The target is a bacterial GIY-YIG domain-containing protein.

Target sequence: MLRGSKWIDIEHNPSHKGFGVYRIRLANSKGSQIEIPRFLDKDKDGILLIGRSKDLEKRIKCFRGAMKGKRCAHSEGQRLRLIIESTNFNRNYRYKIQYSFRRLQNEGQIQKAEERLLKGYFRKYGEPPPLNNNLPNKDKRKRKR

Starting minibinder sequence: MSKLIKIIEKALEKGNIVEAKIEKYEAESNGKLFNVYIVHVKTKDGKKYKRIGVSEPDEDASGALLEPL

The predicted pose of the binder on its target:
């Protein structure tokens, strides 16, 4: 079982510019996770997104910017913003977005780690985290963009 | 069909939900188009929920965030 960092407010940068995997969660104003209902069970960890990056600091900054409406190429942050703007999801500014990450050494390692986390999540809940749209899949799920 | 439909069908098959209705519309954020799905869900104990899914036009929505009230 690989260790991750403590949960860090999205407003704070990770002290890591290299390879890693990360999770993003929903939390209340006191920093405790908020459960997210899934079809098969409750996600008591409140996971919104599982991802990987070759540059963790840049990825977290870009997600933060995208969720706030800045022009960043980070679809998952844009999706979160759209959910917030298009619904009554949370008019209360008392929620927080937090992340946890784990440092890894290279592209192969982060790809395998992300895949393992996503597959574990899907096995438990029957669906990916809310901001992930795809499971890891070698069957031509490679992105061309 | 979309992965969202397959996920909902599995949840119906397992009995965790007994009814689901999907609404779809388009939205724009930072110059990018998205599909927004609202899934109206009824559970076996009679509770009703809404789930919101967002996807780009060329991908399936497979995650959905529960809980606008």
């Amino acid at each position: 079982m690989l260790r991750g960092s403590k949960w860090i407010d999205i407003e704070h940068n990770p002290s890591h510019k290299g390879f890693g995997v990360y999770r993003i969660r929903l939390a209340n104003s006191k920093g405790s996770q908020i459960e997210i209902p899934r079809f098969l069970d409750k996600d008591k960890d409140g996971i919104l997104l599982i991802g990987r990056s070759k540059d963790l600091e840049k990825r977290i900054k870009c997600f933060r910017g995208a969720m706030k409406g800045k022009r960043c190429a980070h679809s998952e942050g844009q999706r979160l913003r759209l959910i917030i703007e298009s619904t009554n999801f949370n008019r209360n500014y008392r929620y927080k977005i937090q992340y946890s990450f784990r440092r890894l050494q290279n592209e192969g390692q982060i790809q395998k780690a992300e895949e393992r986390l996503l597959k574990g999540y899907f096995r438990k809940y029957g669906e990916p985290p809310p901001l992930n749209n795809n499971l890891p899949n070698k069957d031509k799920r490679k992105r061309k963009r | 069909m979309s992965k969202l439909i397959k996920i909902i069908e599995k949840a119906l098959e397992k009995g965790n939900i007994v009814e689901a209705k999907i609404e779809k519309y388009e939205a724009e954020s930072n110059g990018k188009l998205f599909n927004v799905y609202i899934v109206h869900v009824k559970t076996k104990d009679g509770k009703k929920y809404k789930r919101i899914g967002v996807s780009e036009p060329d991908e399936d929505a497979s995650g959905a965030l529960l809980e606008p009230l």

All structures and binding outcomes described here are computed predictions rather than measurements.

Were the starting binder, the first template, to take on K32W+A64S, predicted binding would be essentially unchanged. Strand residue K32 only grazes target S75 and Q78, whereas W32 rests against target R71. Loop position 64 hydrogen bonds to target R38 through its backbone, which serine does as well as alanine. Binder N30 gains a hydrogen bond to target R71 and V54 loses one to target N133, so gains and losses may cancel. The template is retained.

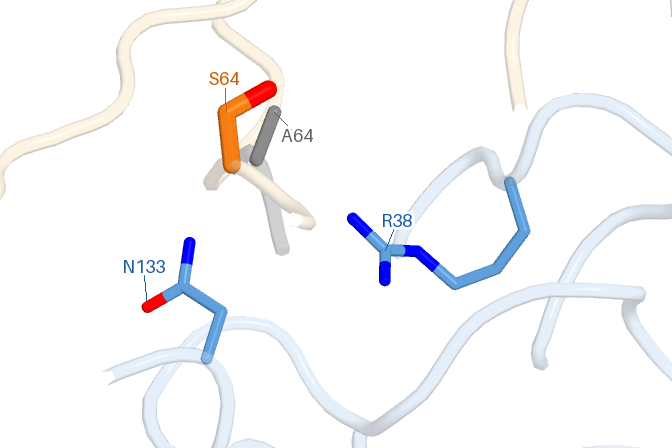
A64S is shown with target R38 and N133, with the old side chain gray, the new one orange and target residues blue, as in all close-ups. Here and below, any dashes link polar atoms that lie close in one sampled model; the text follows the consensus of the predictions, so the two can differ.

L66M+E67M makes the binder a better predicted partner for the target. In the last strand, L66 hardly reaches target F89 and E67 has no stable contact. M66 instead lies against target P37, R38 and F39, and M67 against target T87 and F89. Flexible, nonpolar methionines plausibly suit these largely hydrophobic patches. Binder Y49 also gains target P37, and A64 forms a main-chain hydrogen bond with target P130, although F34 loses target R79. This mutant becomes the template.

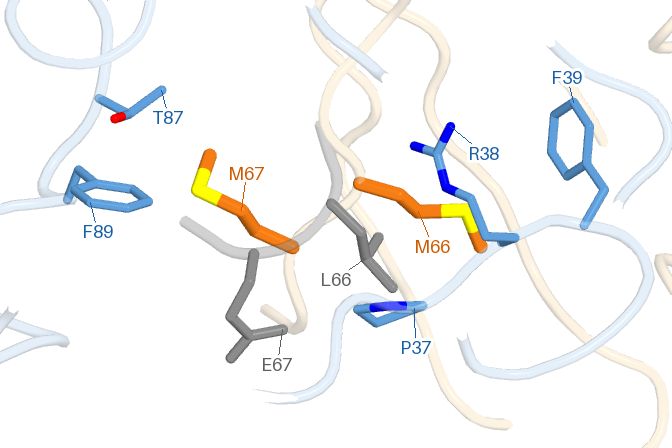
L66M and E67M are shown with target P37, R38, F39, T87 and F89.

Relative to the template, A11M+E59P greatly weakens the predicted association, and the mutant cannot be placed reliably on the target. Helix residue A11 normally sits against target F39, while loop residue E59 forms a salt bridge with target R79 and a hydrogen bond to target N133. Methionine may crowd the first site, and proline removes the charge and constrains the loop at the second. Either could be responsible.

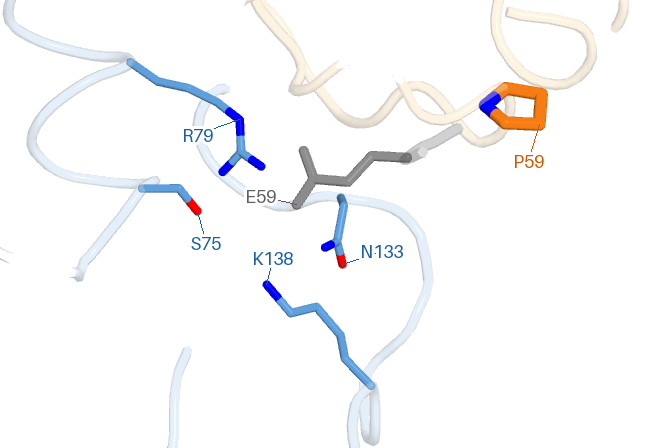
E59P, laid onto the template's pose, is shown with target S75, R79, N133 and K138.

With I52T, the expected result is a loss of binding. Strand residue I52 contacts target T87, and T52 touches both target I83 and T87, but binder A64 loses its bond to target P130 and L65 loses target F89. A smaller, polar side chain may support this hydrophobic region less well, despite having an added neighbour.

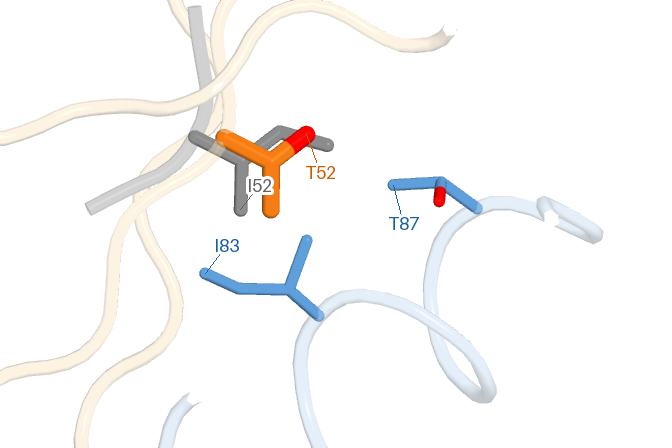
I52T is shown with target I83 and T87.

Y49R makes the binder bind worse in the prediction. The ring of Y49, on the same strand, lies against target P37, which arginine scarcely reaches. Aromatic rings pair well with proline, so losing this pairing is a plausible cause. Binder contacts with target P128, P130 and F89 also disappear, while K3 gains target L135 and N16 gains target F39.

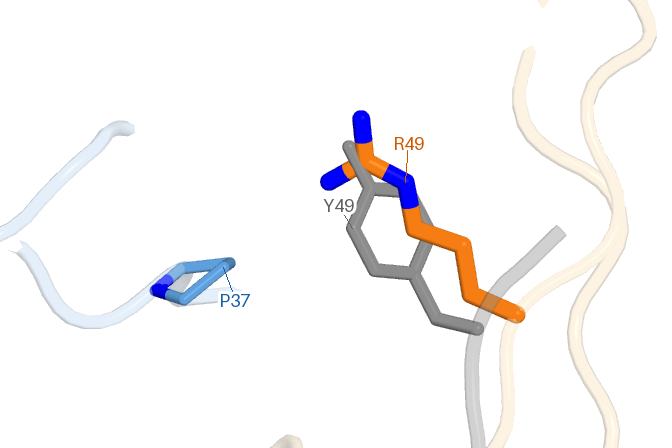
Y49R is shown with target P37.

Compared with the template, L65Q sharply weakens the modelled association, leaving no dependable binding arrangement. L65, in the last strand, nestles among target I36, I83, F89 and P130. Glutamine probably fails because these nonpolar side chains offer its amide no hydrogen-bonding partner.

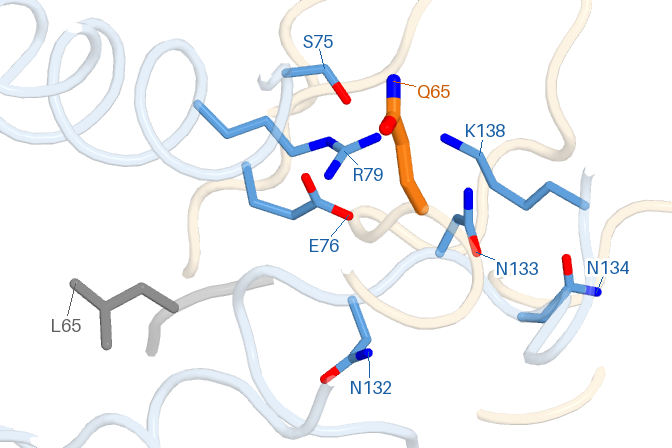
L65Q, laid onto the template's pose, is shown with target S75, E76, R79, N132, N133, N134 and K138.

Were the binder to revert through M66L, predicted binding would fall. M66 spans target P37, R38 and F39, whereas the branched leucine keeps only P37. Binder A64 and L65 again lose target P130 and F89, respectively. Because M67 is still present, this mutant suggests that M66 contributes to the earlier gain, perhaps by fitting this loop better than leucine does.

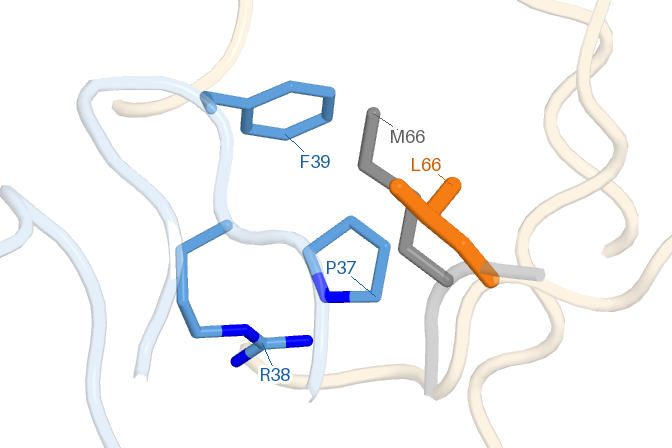
M66L is shown with target P37, R38 and F39.

G53S makes the binder engage the target better, as computed. Strand residue G53 has no persistent target contact, S53 only brushes target N133, and binder N16 loses target L40. These contacts do not explain the gain, though replacing a flexible glycine may steady the strand. The mutation is carried into the template.

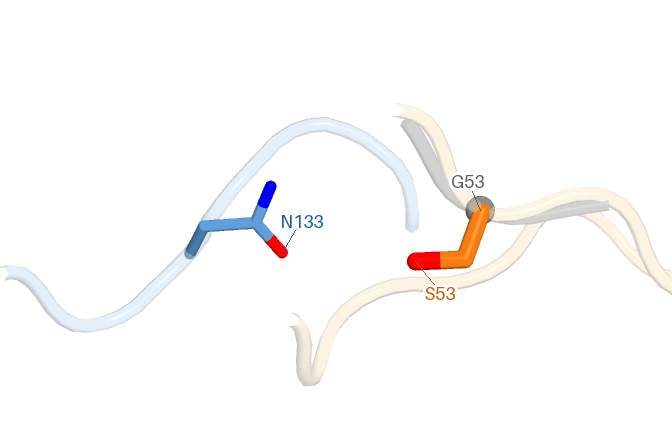
G53S is shown with target N133.

Relative to this template, R51K+E59F weakens the predicted association considerably. At strand position 51, lysine preserves arginine's salt bridge with target E127, its contact with target F39 and its proximity to the like-charged target R38. F59 gives up the salt bridge with target R79 and the contact with target N133, moving to target L135 and P136. The contacts point toward position 59, but the mutations are not tested separately.

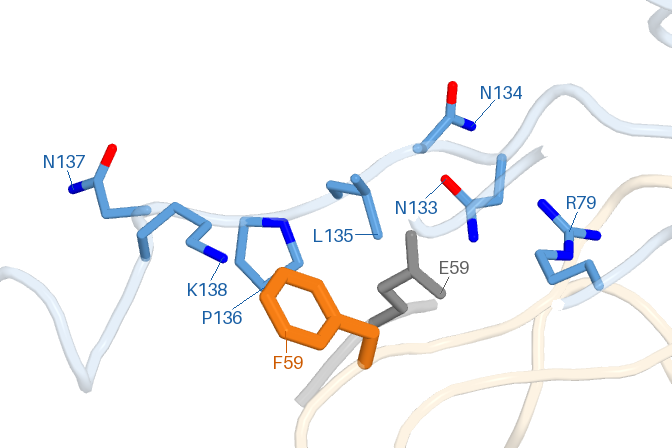
E59F is shown with target R79, N133, N134, L135, P136, N137 and K138.

Introducing D58I brings a large loss of predicted binding, and the position of the binder becomes uncertain. Loop residue D58 only skims target P136, so direct contacts do not account for the effect. Aspartate may help shape the loop or complement the target's basic tail, roles that isoleucine would fill poorly.

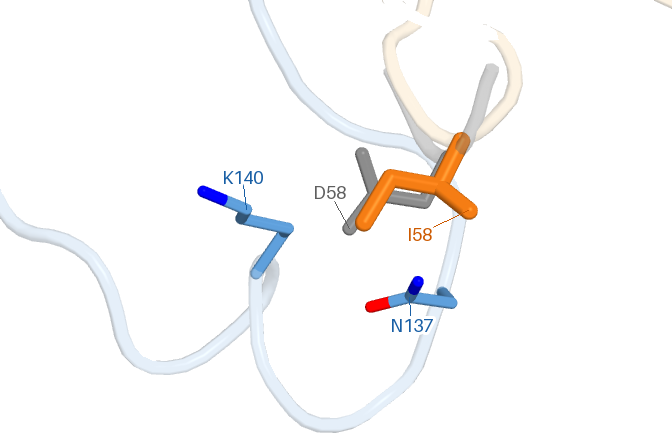
D58I is shown with target N137 and K140.

S29L+K50I+S62A is predicted to make the binder bind better. In the first strand, S29 touches only target L82, while L29 extends along the target helix to Q78, R81 and L82. Strand position 50 has no lasting target contact before or after. Loop residue A62 keeps the backbone hydrogen bond to target N133 and now also rests against it. Binder K3 gains target N133 and L135, while V54 loses a hydrogen bond to target R79 and contact with target I83. Broader nonpolar coverage may help, but no mutation can be credited alone. All three enter the template.

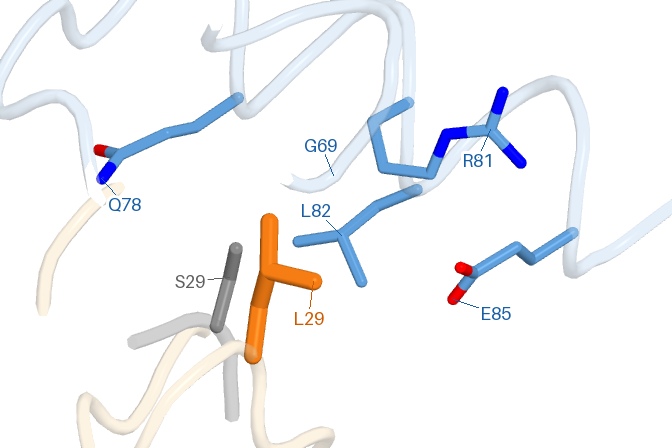
S29L is shown with target G69, Q78, R81, L82 and E85.

Against the updated template, K14Y+L29I+R51Y severely weakens the modelled association, and no trustworthy complex emerges. Helix residue K14 has only marginal contact with target L40, but L29 covers target Q78, R81 and L82, and R51 pairs with target E127 beside F39. Tyrosine cannot supply that salt bridge, and isoleucine may fit the target helix differently. Their separate effects are unresolved.

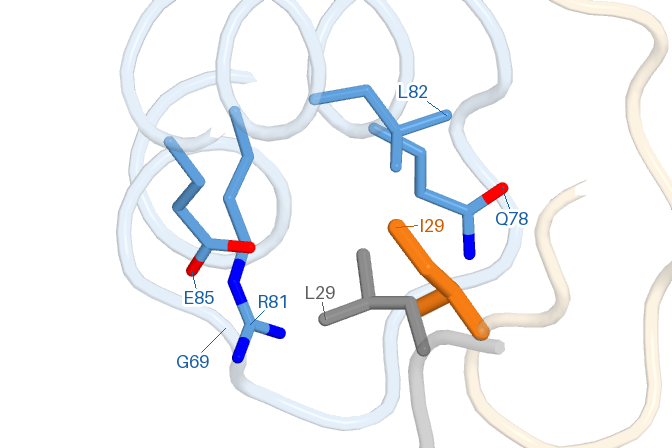
L29I is shown with target G69, Q78, R81, L82 and E85.

Were the binder to acquire K10Q+A27I, predicted binding would drop steeply. Helix position 10 goes from no regular contact to grazing target F122, and strand position 27 loses its faint contact with target L82. Elsewhere, hydrogen bonds from binder K3 to target N133 and from N16 to target F39 disappear, as does the contact of I7 with target E127, while other contacts form. The effect may be indirect, through a shift in the binder's helix.

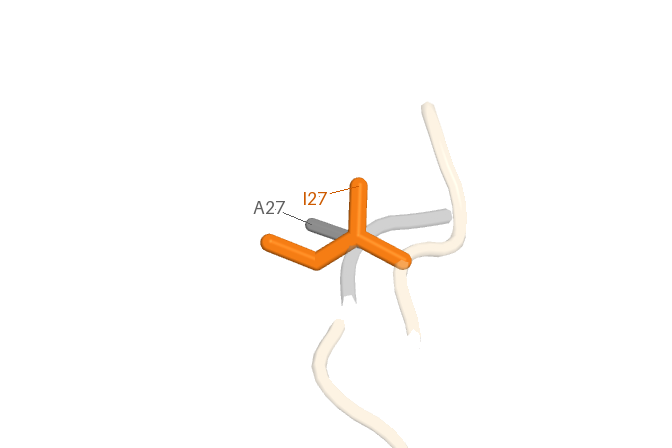
A27I is shown with the old binder laid onto the new pose and no target residue close enough to draw.

N16I+M66D leaves the binder's expected binding about the same. Loop residue I16 keeps the contact with target F39 but lacks asparagine's hydrogen bond to its backbone. D66 retains target P37 and loses R38 and F39, while binder I8 and Y49 lose target F39 and P37, respectively. Given the cost of M66L, reach alone cannot explain position 66. Isoleucine beside target F39, or a negative charge near target R38, may compensate. Neither mutation is kept.

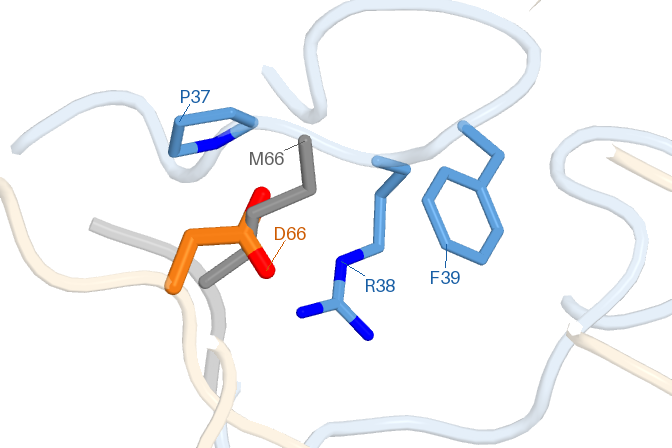
M66D is shown with target P37, R38 and F39.

Relative to the template, R51M+M66L greatly weakens the computed association. M51 still touches target F39 and avoids the like charge of target R38, but forfeits the salt bridge with target E127. L66 contacts target P37 and R38 without F39, and binder L65 loses target I36. M66L is already unfavorable alone in an earlier template, so the lost salt bridge may be only part of the cause.

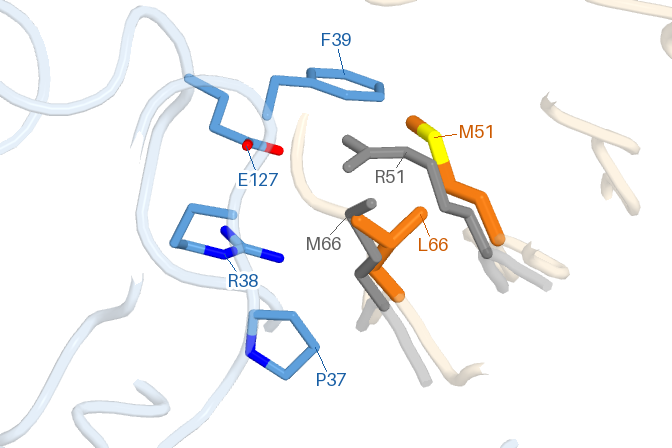
M66L and R51M are shown with target P37, R38, F39 and E127.

Adding A61L results in a predicted loss of binding. Loop residue A61 lightly touches target N133, and leucine presses against it more fully. However, binder K3, V54 and A62 all lose their hydrogen bonds to that residue. The added bulk appears to disrupt a polar network, which new contacts with target R79 and P128 do not offset.

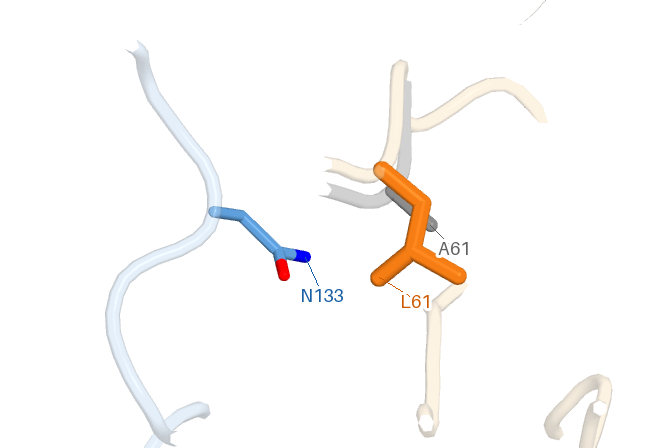
A61L is shown with target N133.

V54I+E56D+A64V makes the binder bind far worse in the prediction. Strand residue I54 adds target I83 to valine's contacts with R79 and L82, but loses the backbone hydrogen bond to target N133. In the following loop, D56 exchanges a hydrogen bond to target S75 for a salt bridge with target R79. V64 keeps the bond to target R38 but not that to P130. Binder K3 and G63 also lose their bonds to target N133, and L65 loses target I36. Larger side chains may hold the main chain away from the target, although no mutation is isolated.

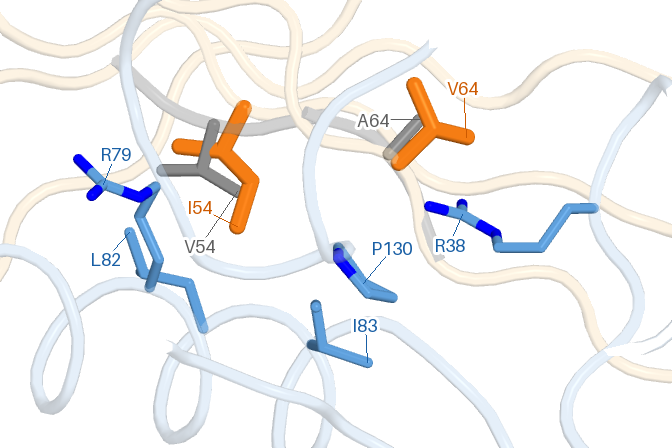
V54I and A64V are shown with target R38, R79, L82, I83 and P130.

The best design carries S29L+K50I+G53S+S62A+L66M+E67M. It is predicted to bind far better than the starting binder, with a confidently modelled interface.

Final sequence: MSKLIKIIEKALEKGNIVEAKIEKYEAELNGKLFNVYIVHVKTKDGKKYIRISVSEPDEDAAGALMMPL

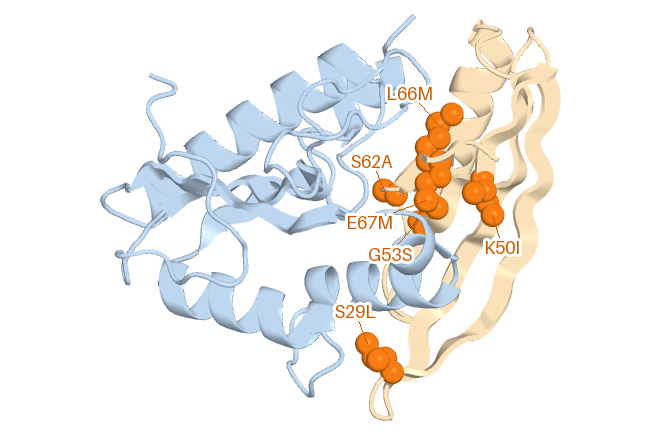
The final complex is shown with the target pale blue, the binder pale orange and side chains that differ from the start as orange spheres.

Overall, the predictions favor a binder that combines hydrophobic coverage with close main-chain hydrogen bonding. Single mutations support leucine at binder position 65, among target I36, I83, F89 and P130, as well as isoleucine at 52 near target T87 and tyrosine at 49 against target P37. They also support serine over glycine at 53 and methionine over leucine at 66, although aspartate at 66 is tolerated alongside N16I. M67 against target T87 and F89, and L29 against the target helix at L82, belong to favorable combinations. Binder I7, I8, A11 and I17 provide a nonpolar surface for target F39.

On the polar side, the predictions favor keeping D58 and a small residue at 61, with the backbone of binder residues 62 to 64 close to target R38, P130, N132 and N133. Retaining the salt bridges from binder R51 to target E127 and from E59 to target R79 also appears prudent, though neither is tested alone. The changes to avoid are polar replacements at 49, 52 and 65, a hydrophobic replacement at 58, and added bulk that displaces the hydrogen bonds around target N133.